The starting design was a 67-residue minibinder directed at a copper metal chaperone from Caenispirillum salinarum, of which the sequence shown may be a single domain.

Target: MTTLRTLTAAGLMLAAGLTSTAALAAGSEEKKMEPAASVGAVEVHQPWARASAGMARNGGAFMVLKNTGAEDRAVVSAASDVAKTVELHTHIKEGDVMKMREVEKIEVPANGATRLEPGSYHVMLMGLHAPLEEGQVFNITLTLDNGETASVATPVKGVGAMSAGGGHGMGNMKH

Starting design: EISYKFTAIKIDGKYYVEDANGNRYELSRPSEDNNFYVEEDEKGDILVWVYDPEKKEFVKAVKIPKQ

Co-folded model of the target and the binder:
């Protein structure tokens, strides 16, 4: 959470107690984790991609973007040698039909974080040159709105994975 | 409620997506005309999205139950 600008909340009550992020789903406690890569002040945490089910020419990759700087940033493009084209996507519902569509950018607010996760923002790898296999590691190059760029080593997890740390194909999720 | 435009069928251990005209496309065999994104949900069901090149978007097309 929390940015300096939300002192108001912090103060109080806090009640609310918050700390950042992520709601970190895991517990309420924010842990210091080493990023897998950094693009300027934007840290990339827990990058991962799903294995191809042996079936598709497209893949999905995910990560948590944490902006440690004081200025808002956005990822405006991505690229990778494993695919013909890499796009930034989100989910949309039109009527009863679920769709995924490209977005121009994924914003990462100053002192904040944005999660790219199944069902939400993600990196779409279109036209894979070969299936992605569990255990493989490949690079995704991210470019920010200010031109900064860096390569992110991205491990491939099992087909049912829902996070970098362990696939829970089951169960779980509600939402 | 989600609407699915295709159906899934399993023949001899291989999965296919079948359109309304009965054309079948093997999910594990690439071709110029079958452009899929495949994922597995929390229950282990396989979700297949089909690319619509005219609208430049993927549409959630079929779910293959784990069972």
């Amino acid at each position: 959470m929390t940015t300096l600008r939300t002192l108001t909340a912090a103060g109080l009550m806090l009640a609310a107690g918050l700390t950042s992020t992520a709601a970190l789903a895991a517990g309420s406690e924010e842990k210091k984790m080493e990023p897998a890569a950094s693009v300027g002040a934007v840290e990339v945490h827990q990058p991962w991609a799903r294995a191809s089910a042996g079936m598709a020419r497209n893949g999905g990759a995910f990560m948590v973007l944490k902006n440690t700087g004081a200025e808002d940033r956005a990822v405006v493009s991505a690229a990778s040698d494993v695919a013909k084209t890499v796009e930034l996507h989100t989910h949309i519902k039109e009527g009863d039909v679920m769709k995924m569509r490209e977005v121009e950018k994924i914003e990462v607010p100053a002192n904040g974080a944005t999660r790219l996760e199944p069902g939400s923002y993600h990196v779409m790898l279109m036209g894979l040159h070969a299936p992605l296999e569990e255990g493989q590691v490949f690079n995704i190059t991210l470019t920010l709105d200010n031109g900064e760029t860096a390569s992110v080593a991205t491990p491939v997890k099992g087909v049912g994975a829902m996070s970098a740390g362990g696939g829970h194909g089951m169960g779980n999720m509600k939402h | 409620e989600i609407s699915y435009k295709f159906t899934a069928i399993k023949i001899d251990g291989k999965y296919y997506v079948e359109d309304a005209n009965g054309n079948r496309y093997e999910l594990s065999r690439p071709s110029e005309d079958n452009n899929f994104y495949v994922e597995e949900d929390e229950k282990g069901d396989i979700l297949v999205w089909v690319y619509d090149p005219e609208k430049k978007e993927f549409v959630k097309a079929v779910k293959i139950p784990k069972q």

The binder lay against a methionine-rich surface, mainly through its fourth, fifth and sixth strands. On the sixth, Phe58 and Lys60 formed backbone hydrogen bonds with the target's Met100 and Met98, while Glu57 paired with two basic side chains. The binder's Tyr37, Trp49 and Phe58 gathered around the target's Met100, and Val38, Glu40 and Glu42 reached the target's loops. All structures and binding outcomes described here were predicted computationally, not measured. Each mutant was made from, and compared with, the best design so far, termed the incumbent.

## Mutant 1: K43G

K43G removed the side chain of a binder loop lysine that had no steady contact with the target. The edit was predicted to be neutral, and the starting design remained the incumbent. Gly43 made no lasting contact either, and although the binder's Glu40 lost touch with the target's Val159, the lysine appeared dispensable.

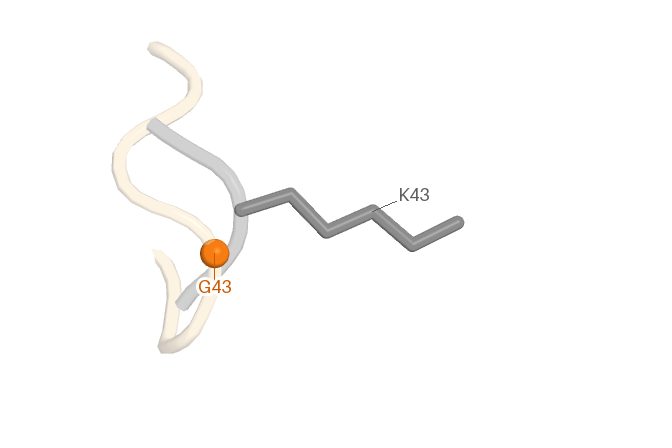
K43G with the old binder laid onto the new pose, the old side chain in gray and the new residue in orange; target residues, blue in close-ups, are too distant to be drawn. These views use one predicted model apiece and draw its polar contacts as dashes; only those that persist from model to model count as bonds in the text.

## Mutant 2: V38Y and F58N

V38Y enlarged a fourth-strand valine that rested on the target's Ala53 and Ala56. F58N replaced a sixth-strand ring that lay against the target's Asn58, His89, Met100, Met124 and Met126. Together, the edits were predicted to destabilize the complex, and no reliable binding arrangement emerged. Tyrosine may have crowded the alanines, or asparagine may have left the methionines uncovered; the two effects could not be separated.

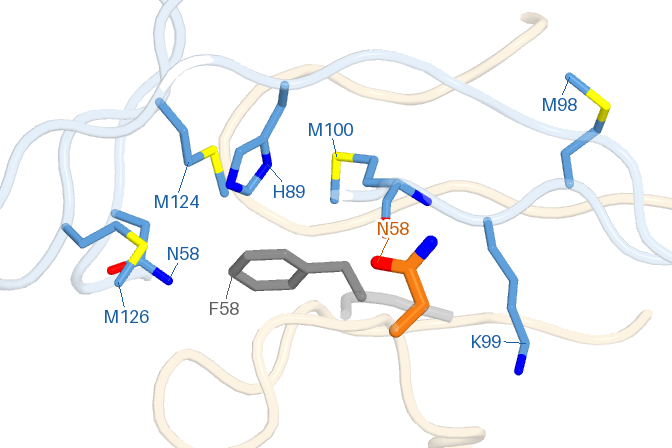
F58N with the target's Asn58, His89, Met100, Met124 and Met126.

## Mutant 3: K56D

K56D reversed the charge of a sixth-strand lysine that only grazed the target's Arg101. This edit was predicted to be deleterious, leaving the binder's placement uncertain. The contacts did not explain the result, since an acid might have been expected to suit a nearby arginine.

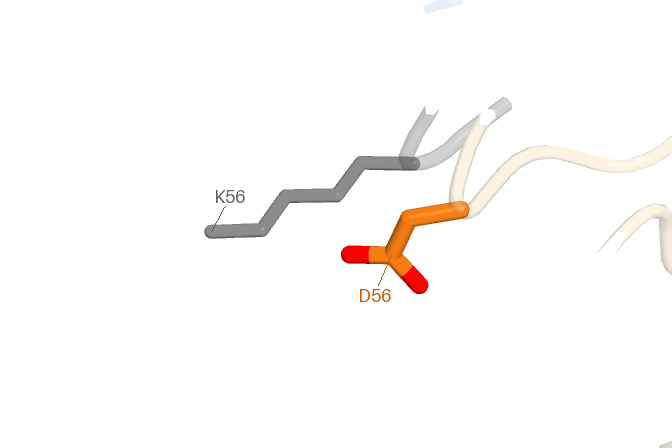
K56D laid onto the earlier design's pose, with no target residue close enough to be drawn.

## Mutant 4: E57Q

The binder's Glu57 lay against the target's Lys99 and Arg101 and formed salt bridges with both, although it was also near the like-charged Glu94. E57Q exchanged its carboxylate for an amide. The change was predicted to destabilize the complex, which no longer had a well-defined geometry. Because glutamine retains the length of glutamate, the missing charge was the likely cause.

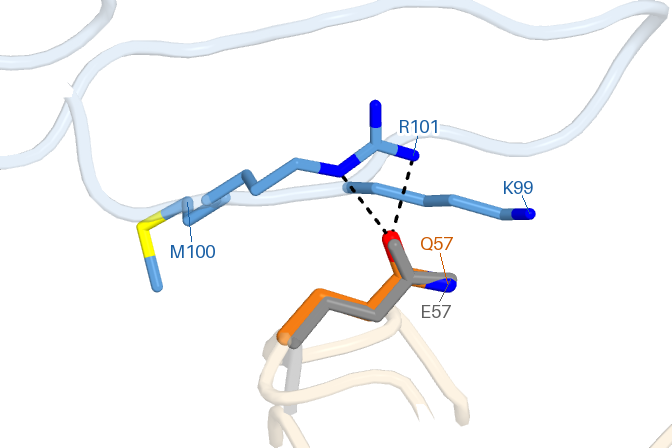
E57Q beside the target's Lys99, Met100 and Arg101.

## Mutant 5: Y37Q and E57Y

Y37Q replaced a fourth-strand tyrosine that hydrogen-bonded to the target's Arg50 and covered Asn58, Gly59, Gly60, Met100 and Met124. E57Y put a ring in place of the salt-bridging glutamate. The pair was predicted to be deleterious, and the binder could not be placed reliably. Losing the acid may have sufficed, so the cost of removing the flat ring from over the target's glycines remained unknown.

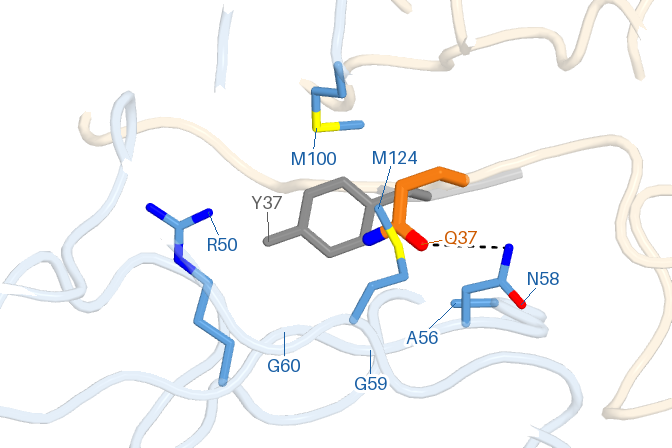
Y37Q among the target's Arg50, Asn58, Gly59, Gly60, Met100 and Met124.

## Mutant 6: E57R and F58Q

E57R introduced a positive charge where glutamate had paired with the target's Lys99 and Arg101, and F58Q replaced the adjacent methionine-facing ring with an amide. This mutant was predicted to destabilize the complex and gave no trustworthy pose. Charge repulsion and lost nonpolar packing were both plausible causes.

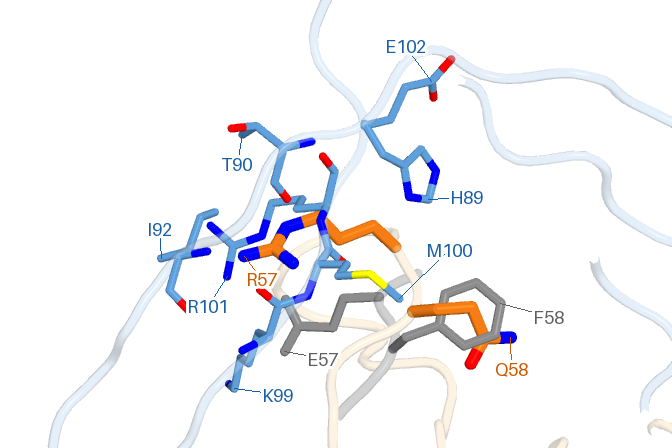
E57R and F58Q laid onto the earlier design's pose, near the target's His89, Lys99, Met100 and Arg101.

## Mutant 7: F36N

F36N altered a fourth-strand residue whose backbone hydrogen-bonded to the target's Asn58. The substitution was predicted to be neutral and was not carried forward. The binder's Asn36 kept that bond and added one between the two backbones. The position probably tolerated a small polar residue because it acted through its main chain.

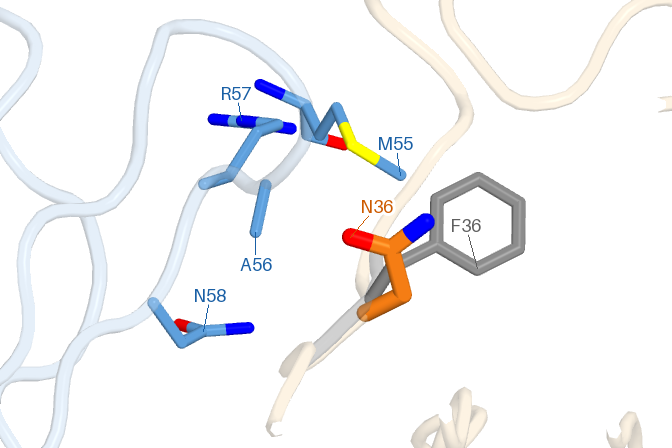
F36N alongside the target's Met55, Ala56, Arg57 and Asn58.

## Mutant 8: S3L and Y37E

S3L changed a loop serine that touched the target's Asp96 and shared a backbone hydrogen bond with it. Y37E placed an acid where tyrosine had bonded to the target's Arg50 and covered the glycines and methionines nearby. The combination was predicted to be deleterious, with no dependable docking. A carboxylate would probably suit that largely uncharged patch poorly, but the leucine could also have contributed.

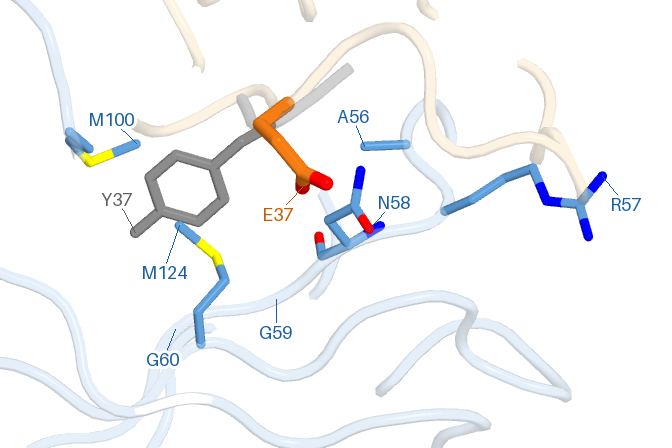
Y37E laid onto the earlier design's pose, near the target's Asn58, Gly59, Gly60, Met100 and Met124.

## Mutant 9: E57G

E57G deleted the side chain that bridged the target's Lys99 and Arg101. Its removal was predicted to destabilize the complex, and the binding mode became uncertain. Glycine offers neither charge nor side-chain packing, and its flexibility may also have loosened the binder's sixth strand.

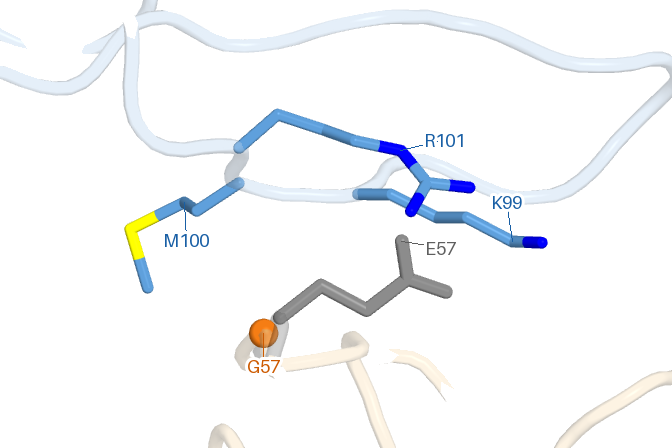
E57G with the target's Lys99, Met100 and Arg101.

## Mutant 10: E42W and E57D

E42W put a bulky indole in place of a loop glutamate that touched the target's Met162, while E57D shortened the acid facing Lys99 and Arg101. Jointly they were predicted to be deleterious, and no convincing pose was found. This mutant alone could not distinguish crowding by tryptophan from insufficient reach by aspartate.

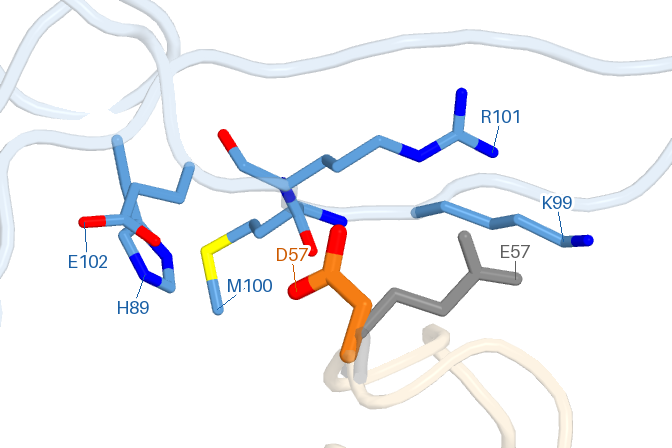
E57D from the double mutant, laid onto the earlier design's pose near the target's Lys99, Met100 and Arg101.

## Mutant 11: E57D

On its own, E57D kept the negative charge opposite the target's Lys99 and Arg101 but withdrew it by one methylene group. It too was predicted to destabilize the complex, again without a reliable pose. The salt bridges therefore seemed to require length as well as charge. This edit could account for the preceding result, leaving the effect of E42W unresolved.

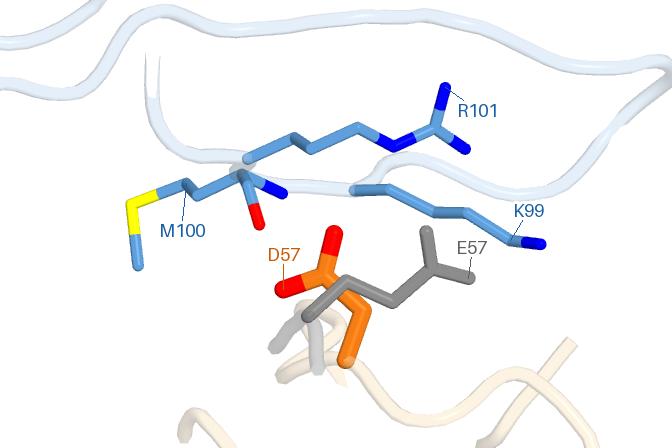
E57D alone, laid onto the earlier design's pose beside the target's Lys99, Met100 and Arg101.

## Mutant 12: E57K

E57K substituted a long, positive side chain for the glutamate paired with the target's Lys99 and Arg101. The reversal was predicted to be deleterious, and the binder's position was poorly defined. Lysine could not form either salt bridge and was probably repelled by both former partners.

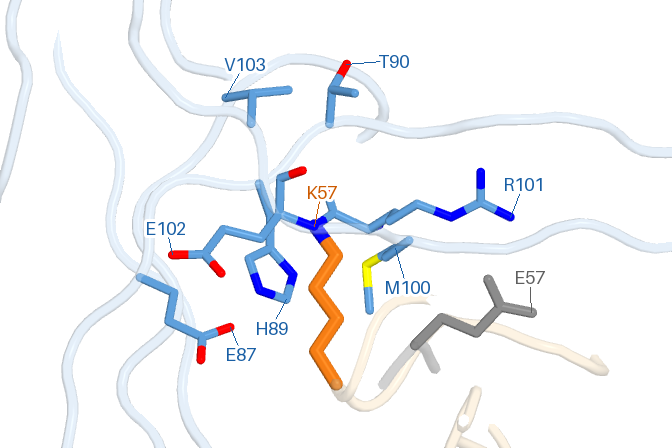
E57K laid onto the earlier design's pose, near the target's Glu87, His89, Met100, Arg101 and Glu102.

## Mutant 13: I46V and W49F

Two edits fell on the fifth strand. I46V trimmed a residue with no steady target contact, and W49F reduced an indole that rested on the target's His91, Met98, Lys99 and Met100. The pair was predicted to stabilize the complex greatly, and this mutant became the incumbent.

Val46 still made no consistent contact, while Phe49 kept all the former partners except His91. The pose shifted, and the binder's Tyr4 gained a backbone hydrogen bond with the target's Gly54 and packed against Val159 and Gly160. Meanwhile, the binder's Glu39 lost its salt bridge to Arg50, and Glu40 left Val159. The smaller ring may have let the binder settle differently, but neither edit was tested alone, so the credit belonged to the pair.

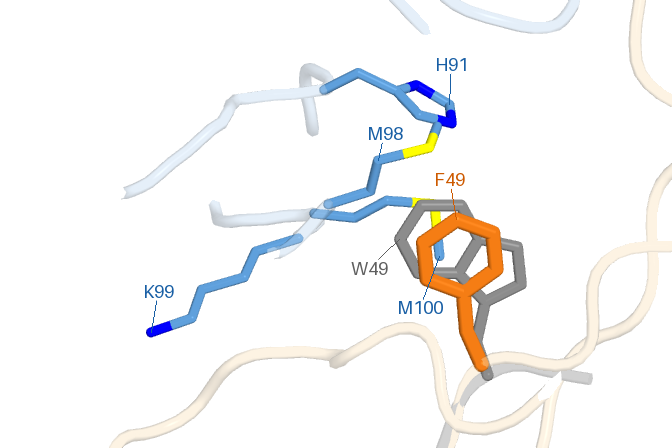
W49F against the target's His91, Met98, Lys99 and Met100.

## Mutant 14: E40F

In the new incumbent, Glu40 on the fourth strand touched only the target's Gly160. E40F replaced it with an aromatic ring. The edit was predicted to be beneficial and was carried forward with I46V and W49F.

Phe40 packed against the target's Arg50, Val159, Gly160 and Met162. The binder's Glu39 regained its salt bridge to Arg50 and touched Pro118, giving up a hydrogen bond to His91. Phe49 now reached His91, while Tyr4 lost contact with Gly160. The gain probably arose because a ring covers valine and methionine better than a carboxylate does, and can also lie against an arginine.

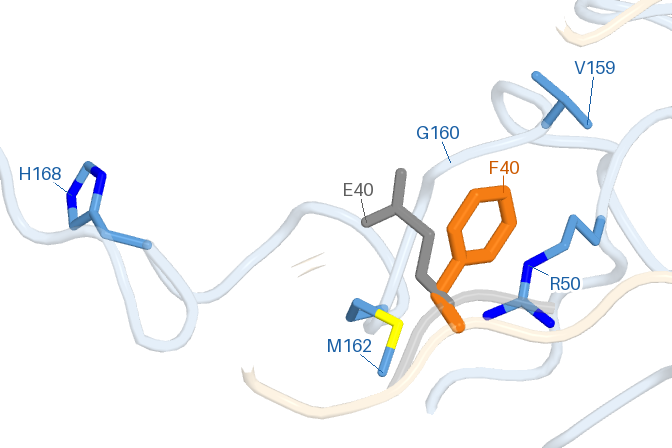
E40F with the target's Arg50, Val159, Gly160, Met162 and His168.

## Mutant 15: F49Y

F49Y added a hydroxyl to the ring that lay against the target's His91, Met98, Lys99 and Met100. This small change was predicted to be strongly deleterious, and the incumbent was retained.

Tyr49 kept only the two methionines. Farther away, the binder's Phe6 and Asn34 lost backbone hydrogen bonds to the target's Met55 and Arg57, respectively, and Thr7 came off Met55. The hydroxyl may have lacked room or a bonding partner at the ring's tip, disturbing the fit across the interface.

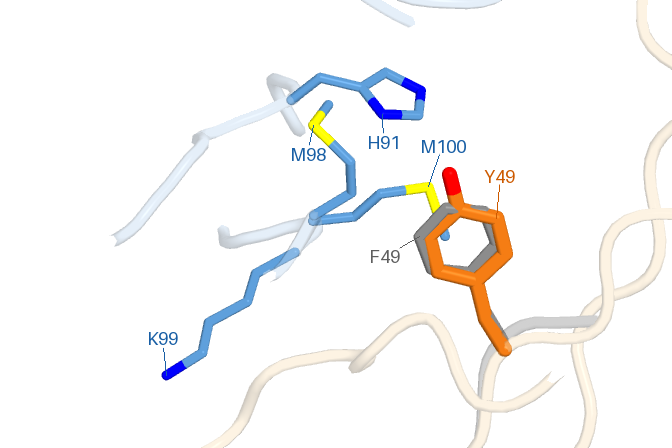
F49Y beside the target's His91, Met98, Lys99 and Met100.

## The final design and what the target favored

The best design overall was mutant 14, carrying E40F, I46V and W49F. It was predicted to form a far more stable complex than the starting design, with a confidently modelled interface.

Final design: EISYKFTAIKIDGKYYVEDANGNRYELSRPSEDNNFYVEFDEKGDVLVFVYDPEKKEFVKAVKIPKQ

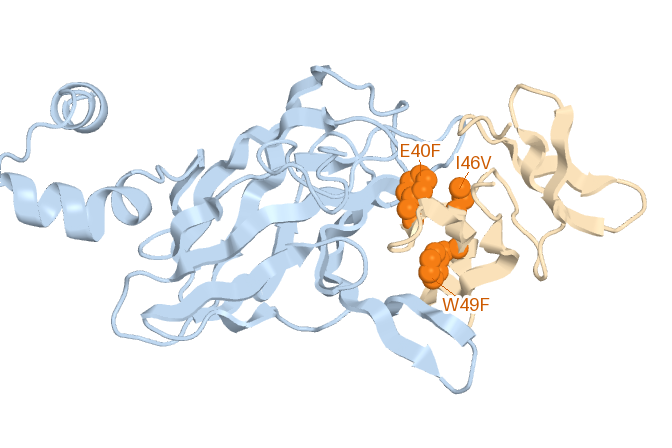
The final complex, with the target in pale blue, the binder in pale orange and the side chains that differ from the start as orange spheres.

The predictions favored an aromatic interface with one precisely placed acid. Binder position 57 needed glutamate opposite the target's Lys99 and Arg101, since shorter, neutral and positive replacements all fared worse in the starting design. Phenylalanine was preferred to glutamate at position 40, against the target's Val159 and Met162. It was also clearly preferred to tyrosine at position 49, although its advantage over tryptophan was seen only together with I46V.

The binder's Tyr37 and Phe58 covered the target's glycines and methionines and seemed worth keeping, though their polar replacements were tested only alongside other edits. Backbone hydrogen bonds secured both sides of the final interface, joining binder residues 58 and 60 to the target's Met100 and Met98, and residues 4, 6 and 34 to its loop from Ala53 to Arg57. Binder positions 36 and 43 each tolerated the substitution tried. The predictions argued against aspartate at 56, a hydroxyl on the ring at 49, and any loss of charge or reach at 57.